The starting design is an antibody Fv modelled against a SUI1 domain-containing protein from leotiomyceta fungi. It sits across a lysine-rich helix of the target and the loop that follows it.

Target sequence: MSIENLKTHDPFAEADEDTGETKQAQNYIHIRIQQRNGRKTLTTVQGLPKKFDQKKILKVIKKKFACNGTIVSDTDMGEVIQLQGDQRKDVQHFLTDKEGLELSPKSIKVHGF

Starting design: VH: QVQLQESGPGLVKPSETLSLTCTVSGFSLTSYLHHWVRQAPGKGLEWLGVINSIGNTNYNTPFTSRLTISVDTSKNQFSLKLSSVTAADTAVYYCARSDVGPFDHWGQGTLVTVSS VL: EIVLTQSPDFQSVTPKEKVTITCRASQSVDDDLHWYQQKPDQSPKLLIKHASTLQSGIPSRFSGSGSGTDFTLTINSLEAEDAATYYCQQDDNWPYTFGQGTKLEIK

Modelled complex:
């Protein structure tokens, strides 16, 4: 699978990533679980670089993990991928793997272990 | 050569469990998704479910209470168990693989008849 | 669940003619729509993937088109060996589903 198939064609998304005005730890990708009493576990993925097309990433992840999922928009958090179940390890592996997104493990924070 | 081959009993009694195995060769189970699809005589194709290499499953809605799919990477096999069968479960059962695309390779299929 | 509806259910055709089979999805599947050929007593064989990409080893008389909800499989200049049942299938969302099939026979 080519990483180029998972990138957006929107030139403004690439320009936003290139501004770099106040860069530092804000580029972390956060992988969390959510659970309420009596509700099933969800995994959330927040902060993916804007150069990636989150719809295409979700399609690949749903297939590879054999799970359902959706993208939700939050006014504070932006677009957040939600997956059914505890997918934290599989998401971390996909984000860092050479046949996935090839992201640095140092840019990823996995919460709740 | 990529090959998938179904095996198991061809006759199963009503109310019992249908059990099939798919043996694969020419590829690693860890790189693909593993599906079961069936076809009742004279009818169309029906997707039953999938398992990935680490054991995550997704089952078609009518089968969630009766279907179990499992994988054994050490034997290059994945399997299907369908409990409480009736005559409506008589079909040719196919195993198939995918990665993030369509079913590119299929087994030859095995007929399972549910009859007293 | 995404329902795929094929048209027609059955068609008897003369060799060398152009054949068109349609598949309509109950909701958008983008280009996650695939076509299979199944000859009697055989496993299905992948023809077209992702709406329009011809699978390796498939004759160029087969083509696919469409996106979203409306898709078409075309056989340009039908051959006798093309007598088979054709299925569309989506993998846009779980569960995966097939169309009901289109049976082609040769006159």

All structures and outcomes here are computed predictions, with no experimental check. Binder residues are marked VH or VL, and numbering runs sequentially along each chain rather than following an antibody scheme.

VL faces the lysines. VL Asp30 forms a salt bridge with target Lys59, VL Asp91 with target Lys63, and VL Asp32 with both. VL Asn93 hydrogen-bonds to target Lys62, while VL Trp94 bonds to that lysine's backbone and lies against target Lys63, Ala66, Cys67 and Asn68.

VH follows the end of the helix. VH Asn52, Asn56 and Asn58 hydrogen-bond to the backbone of target Lys64, Phe65 and Ala66, respectively. VH Ile54 rests on target Asp90 and VH Leu33 on target Lys64. VH Val100 leans against target Lys63 and Lys64, with a backbone hydrogen bond to the former.

Each variant is built on and compared with the working design, meaning the best design up to that point.

## Variant 1: VL position 91

VL p.Asp91Tyr is likely to be highly detrimental to binding, relative to the starting design. This CDR-L3 position trades its salt bridge with target Lys63 for packing against the same lysine, and VH Asn52 loses its hydrogen bond to the target Lys64 backbone. A loss on the other chain suggests that the bulky ring disturbs how the whole Fv sits. The substitution is not kept.

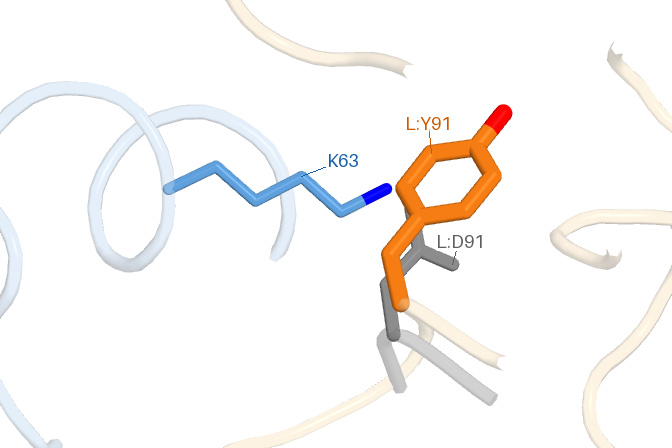
VL p.Asp91Tyr beside target Lys63, with the old side chain in gray, the new one in orange and the target in blue. These views use one predicted model apiece and draw its polar contacts as dashes; the text counts only contacts that most of the models share.

## Variant 2: VL position 91

For VL p.Asp91Asn, predicted binding to the target is higher. Asparagine is about the size of aspartate but uncharged, so the salt bridge with target Lys63 gives way to a glancing contact. That alone does not explain the gain. Taken with the tyrosine result, it suggests that compact size matters more here than negative charge. VL Asn91 enters the working design.

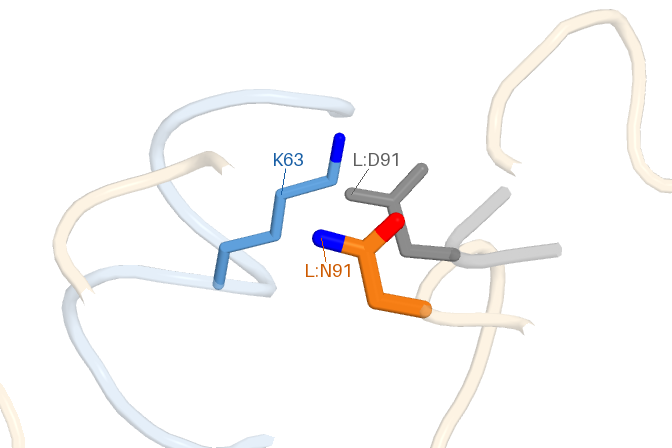
VL p.Asp91Asn beside target Lys63.

## Variant 3: VL position 94

VL p.Trp94Glu is predicted to render the binder far less potent at binding the target. The CDR-L3 tryptophan covers target Lys63, Ala66, Cys67 and Asn68, hydrogen-bonds to the backbone of target Lys62 and Cys67, and bonds through its own backbone to target Asn68. With glutamate, no reliable placement emerges, so new contacts cannot be described. A smaller, charged side chain probably cannot replace the broad indole surface where the helix meets the loop. VL Trp94 stays.

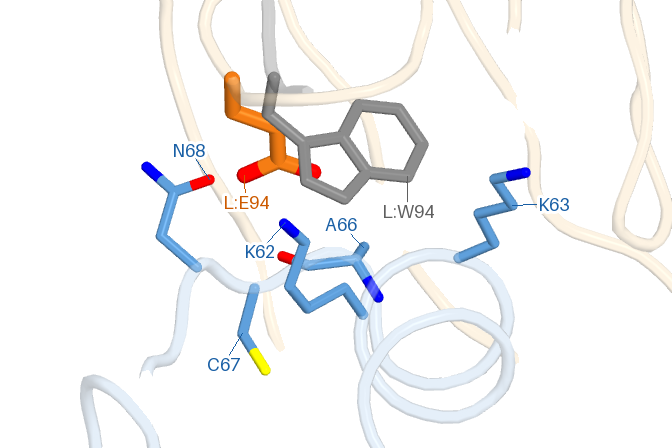
VL p.Trp94Glu with target Lys62, Lys63, Ala66, Cys67 and Asn68.

## Variant 4: VH position 31

Relative to the working design, VH p.Ser31Lys strengthens the modelled association with the target. The CDR-H1 serine has no consistent contact, whereas the longer lysine just reaches target Glu99. VH Asn52 also gains a hydrogen bond to target Asp90. Attraction between opposite charges may contribute, although the lysine forms no salt bridge. VH Lys31 is carried forward alongside VL Asn91.

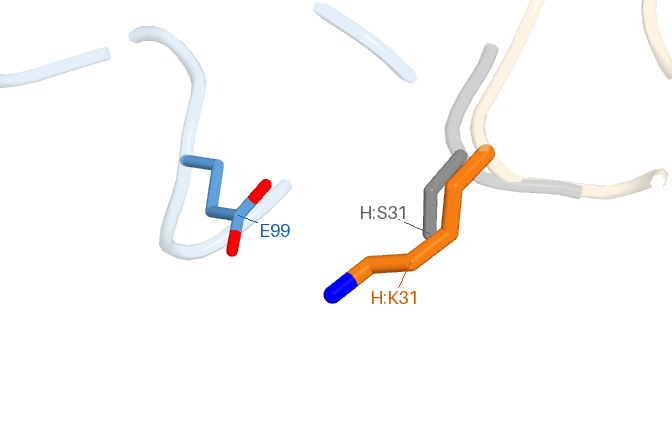
VH p.Ser31Lys with target Glu99.

## Variant 5: VH positions 52, 54 and 100

The variant combining VH p.Asn52Gln, p.Ile54Tyr and p.Val100Tyr shows poorer predicted binding. In CDR-H2, VH Gln52 keeps the hydrogen bond to the target Lys64 backbone but loses that to target Asp90, and VH Tyr54 only grazes the aspartate on which isoleucine rests. In CDR-H3, VH Tyr100 lies against target Lys63 and Lys64, as valine does.

Nearby, VH Leu33 comes away from target Lys64, and VH Asn58 exchanges packing against target Ala66 for a hydrogen bond to target Asn68. The salt bridge from VL Asp31 to target Lys59 passes to VL Asp92. The larger side chains may crowd the interface, but no single substitution can be blamed. None is kept.

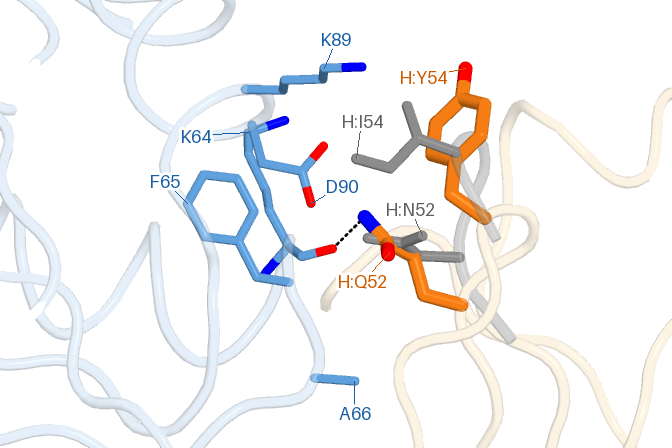
VH p.Asn52Gln and p.Ile54Tyr with target Lys64, Phe65, Ala66, Lys89 and Asp90.

## Variant 6: VH position 52

In this binder, VH p.Asn52Thr does not appreciably alter predicted binding. Threonine gives up the hydrogen bonds to target Asp90 and the Lys64 backbone, and settles against target Phe65. VH Asn56 loses a hydrogen bond to target Gln87, and VH Asn58 its packing against target Ala66. The new packing may offset these losses. The working design keeps VH Asn52.

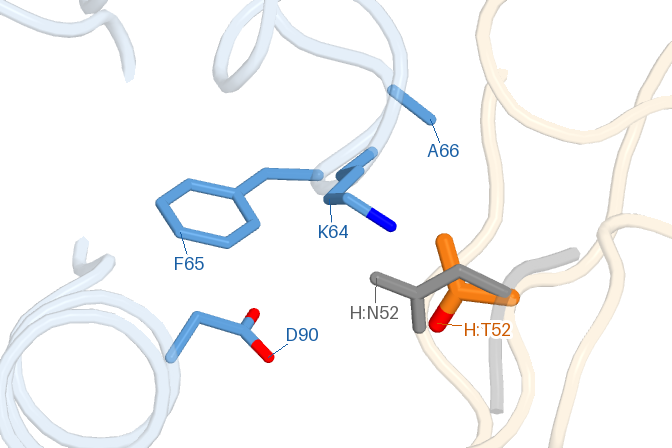
VH p.Asn52Thr with target Lys64, Phe65, Ala66 and Asp90.

## Variant 7: VH position 99

VH p.Asp99Leu is likely detrimental to binding, relative to the working design. The CDR-H3 aspartate only brushes target Lys63, and leucine makes similarly faint contact with target Lys63 and Lys64. Meanwhile, VH Val100 loses its packing against target Lys63. The aspartate may help shape the loop or complement the helix's positive charge without a direct salt bridge. It is retained.

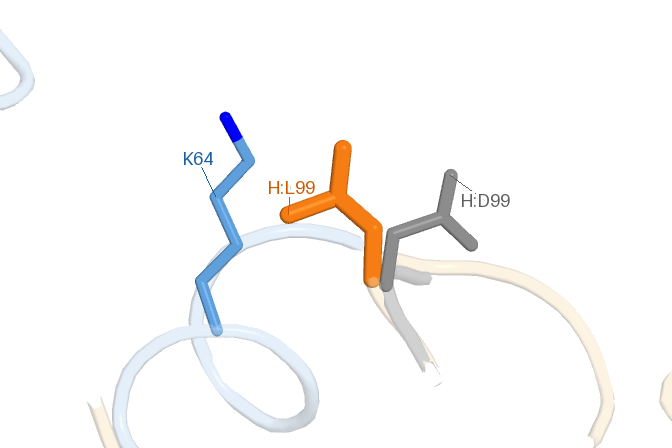
VH p.Asp99Leu with target Lys64.

## Variant 8: VL position 93

For VL p.Asn93Asp, computed binding is lower. The hydrogen bond from this CDR-L3 position to target Lys62 becomes a salt bridge, and the VH Val100 backbone gains a hydrogen bond to target Lys63. However, VL Asp92 loses its backbone hydrogen bond to target Lys62 and replaces VL Asp31 as a partner of target Lys59. VH Asn52 also loses its bond to target Asp90. Another carboxylate in an already acidic patch may rearrange its neighbours at a net cost. VL Asn93 stays.

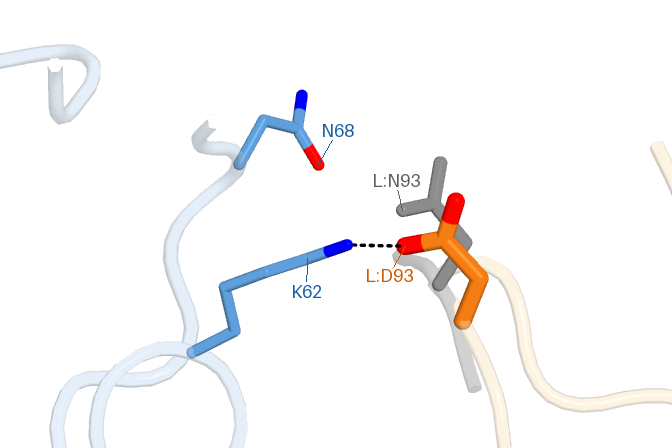
VL p.Asn93Asp with target Lys62 and Asn68.

## Variant 9: VH position 33

VH p.Leu33Gly is expected to leave the binder about as potent at binding as before. Removing this CDR-H1 side chain removes its packing against target Lys64, and VH Asn52 loses its hydrogen bond to target Asp90. Neither contact appears essential in this setting. The working design is unchanged.

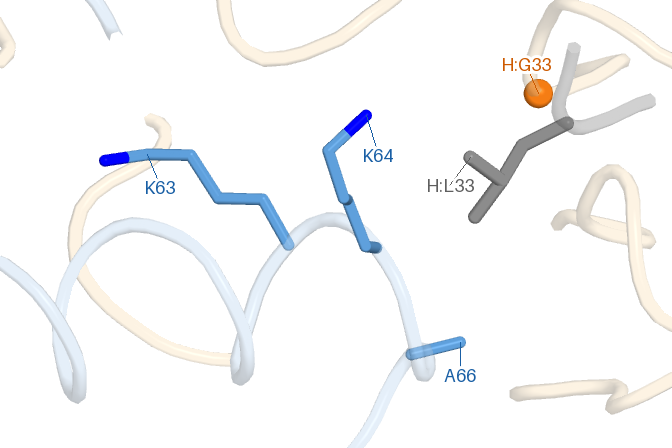
VH p.Leu33Gly with target Lys63, Lys64 and Ala66.

## Variant 10: VH position 33, VL positions 30 and 93

Together, VH p.Leu33Trp, VL p.Asp30Gly and VL p.Asn93Glu greatly weaken the modelled association relative to the working design. VH Trp33 lies against target Lys63 as well as Lys64 and hydrogen-bonds to the former's backbone. The VH Val100 backbone also gains a bond to target Lys63.

Against this, VL Gly30 loses the aspartate's faint contact with target Lys59, and VL Glu93 merely skims target Lys62 and Asn68, without asparagine's hydrogen bond. VH Asn52 and Ile54 lose their contacts with target Asp90, and VH Asn56 its bond to target Gln87. The tryptophan may displace CDR-H2 while the VL contacts loosen, but the effects cannot be separated. None of the substitutions is kept.

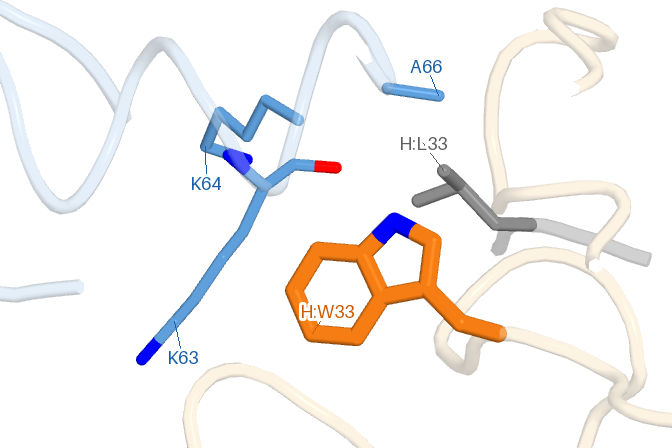
VH p.Leu33Trp with target Lys63, Lys64 and Ala66.

## Variant 11: VH positions 33, 52 and 100

The variant combining VH p.Leu33Asn, p.Asn52Thr and p.Val100Leu shows better predicted binding. VH Asn33 replaces packing against target Lys64 with a hydrogen bond to the target Lys63 backbone. VH Thr52 keeps the bond to the target Lys64 backbone, loses that to target Asp90, and fits against target Lys64 and Ala66. VH Leu100 leaves target Lys64 and reaches target Met1 and Val60, staying against target Lys63 and bonding to it through its own backbone.

VH Ile54 and Asn56 now meet target Phe65, although VH Asn56 loses its bond to target Gln87 and VH Asn58 its packing against target Ala66. Closer nonpolar fit and backbone recognition plausibly explain the gain. The threonine alone is neutral in variant 6, and the other substitutions are not isolated, so credit belongs to the combination. All three enter the working design.

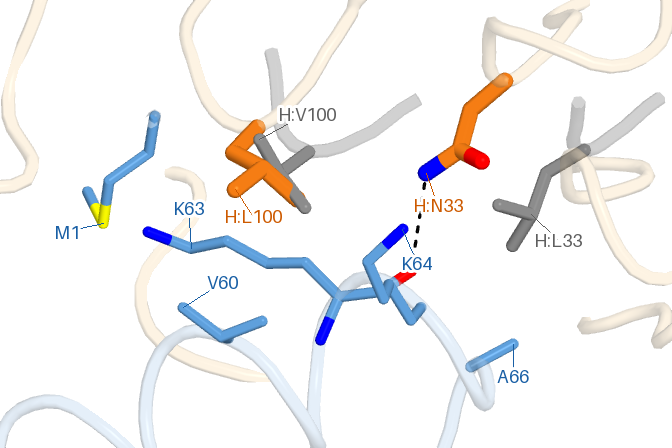
VH p.Val100Leu and p.Leu33Asn with target Met1, Val60, Lys63, Lys64 and Ala66.

## Variant 12: VL position 92

In this binder, VL p.Asp92Arg leaves computed binding essentially unaltered. The backbone hydrogen bond to target Lys62 survives, but the salt bridge gives way to a close approach of positive charges. The VL Asn91 backbone gains a hydrogen bond to target Lys63, while VL Asp32 loses its salbridge to that lysine. Tolerance of charge reversal suggests that this CDR-L3 position acts mainly through its backbone. VL Asp92 stays.

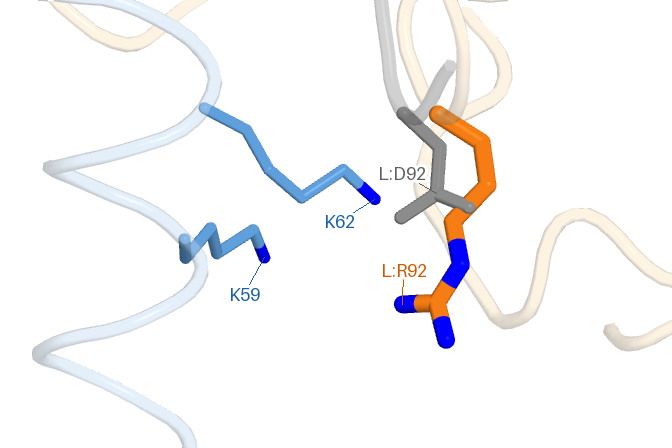
VL p.Asp92Arg with target Lys59 and Lys62.

## Variant 13: VH position 53

VH p.Ser53Thr is likely neutral for binding, relative to the working design. Both side chains make only marginal contact with target Lys64, so the added methyl group in CDR-H2 seems to find little to engage. VH Ser53 stays.

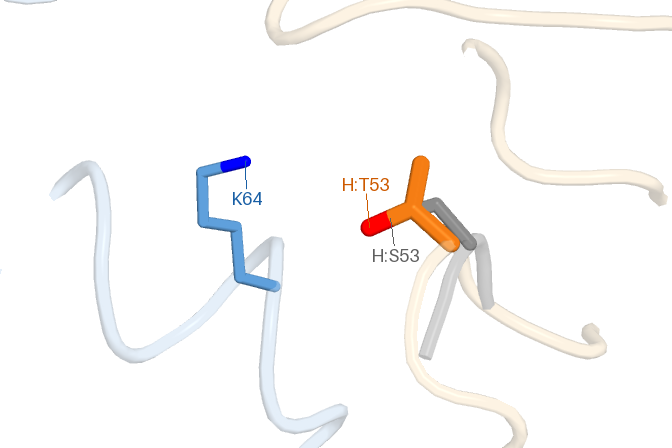
VH p.Ser53Thr with target Lys64.

## Variant 14: VH position 56

For VH p.Asn56Arg, predicted binding holds steady. Arginine preserves the packing against target Phe65 and the hydrogen bond to its backbone. It also turns a hydrogen bond with target Asp90 into a salt bridge and adds a bond to target Gln87. The cost of ordering and desolvating a long, charged side chain may cancel those gains. The substitution is not carried forward.

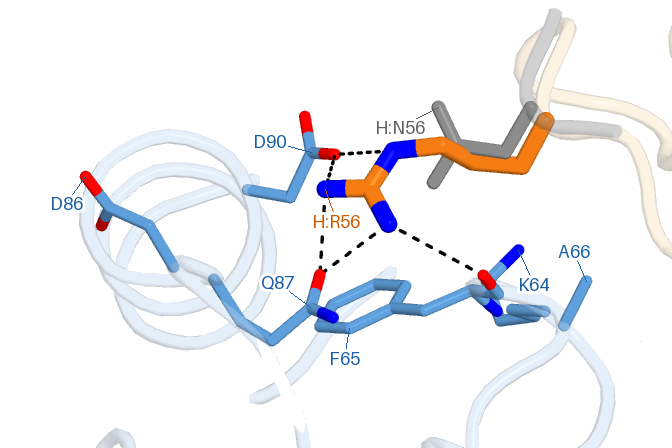
VH p.Asn56Arg with target Lys64, Phe65, Ala66, Asp86, Gln87 and Asp90.

## Variant 15: VH positions 52 and 100, VL position 32

Together, VH p.Thr52Val, VH p.Leu100Ile and VL p.Asp32Glu are predicted to render the binder neither more nor less potent at binding. VH Val52 still fits against target Lys64 and Ala66, but lacks the hydroxyl and loses the hydrogen bond. VH Ile100 keeps packing against target Met1 and Lys63 while losing target Val60 and the backbone hydrogen bond. In CDR-L1, VL Glu32 pairs with target Lys63 but no longer Lys59. VH Asn56 also loses its packing against target Phe65. These conservative substitutions may preserve enough shape and charge, though opposing effects could be hidden. None is kept.

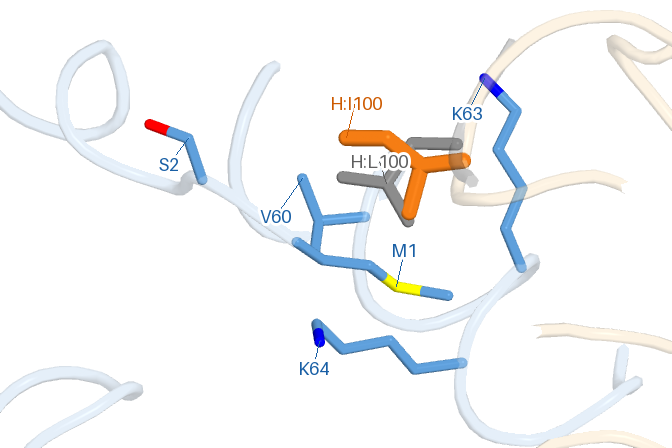
VH p.Leu100Ile with target Met1, Ser2, Val60, Lys63 and Lys64.

## Variant 16: VH position 54

Relative to the working design, VH p.Ile54Ser does not noticeably alter the modelled association. Isoleucine's packing against target Lys64, Phe65 and Asp90 gives way to a hydrogen bond with that aspartate. VH Thr52 loses its packing and hydrogen bond at target Lys64, and VH Asn56 its packing against target Phe65. The new polar contact may compensate, but the contacts do not fully explain the tolerance. VH Ile54 stays.

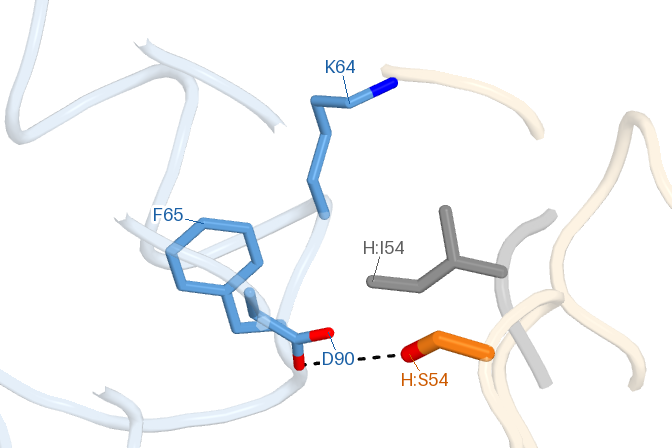
VH p.Ile54Ser with target Lys64, Phe65 and Asp90.

## The resulting design

The best design of the series is variant 11, which carries VH p.Ser31Lys, p.Leu33Asn, p.Asn52Thr and p.Val100Leu with VL p.Asp91Asn. It is predicted to bind far better than the starting design, and its interface is modelled with confidence.

Final design: VH: QVQLQESGPGLVKPSETLSLTCTVSGFSLTKYNHHWVRQAPGKGLEWLGVITSIGNTNYNTPFTSRLTISVDTSKNQFSLKLSSVTAADTAVYYCARSDLGPFDHWGQGTLVTVSS VL: EIVLTQSPDFQSVTPKEKVTITCRASQSVDDDLHWYQQKPDQSPKLLIKHASTLQSGIPSRFSGSGSGTDFTLTINSLEAEDAATYYCQQNDNWPYTFGQGTKLEIK

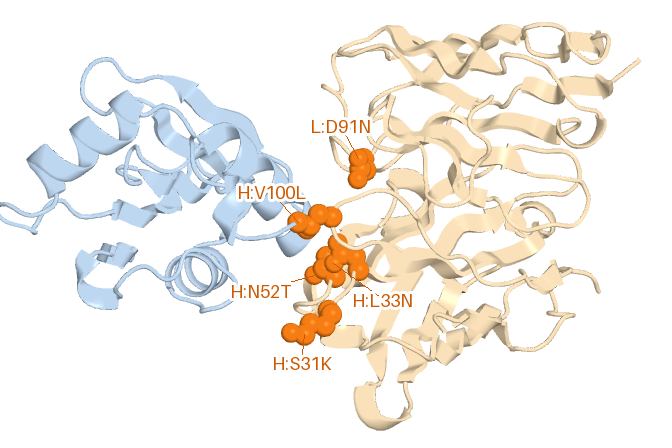
The final complex, with the target in pale blue, the binder in pale orange and the side chains that differ from the start as orange spheres.

## What the predictions favor

The predictions favor a broad aromatic side chain, VL Trp94, where the target helix runs into its loop. Beside it, acidic VL Asp30, Asp31 and Asp32 collectively pair with target Lys55, Lys59 and Lys63. Acid is not favored everywhere near these lysines: neutral asparagine does better than aspartate at VL 91 and 93, and VL 92 accepts either charge.

In VH, the favored combination uses compact polar residues, Asn33, Thr52, Asn56 and Asn58, to hydrogen-bond to the target backbone from Lys63 to Ala66. An aliphatic residue at VH 100 reaches target Met1 and, as leucine, Val60. Lysine is preferred to serine at VH 31, near target Glu99. VH 33, 52, 53, 54 and 56 each tolerate the single substitution tried there.

The substitutions to avoid are, above all, glutamate at VL 94 and tyrosine at VL 91, followed by aspartate at VL 93 and leucine in place of VH Asp99. Large aromatics at VH 33, 54 and 100 also warrant caution, although the predictions against them come only from combined substitutions.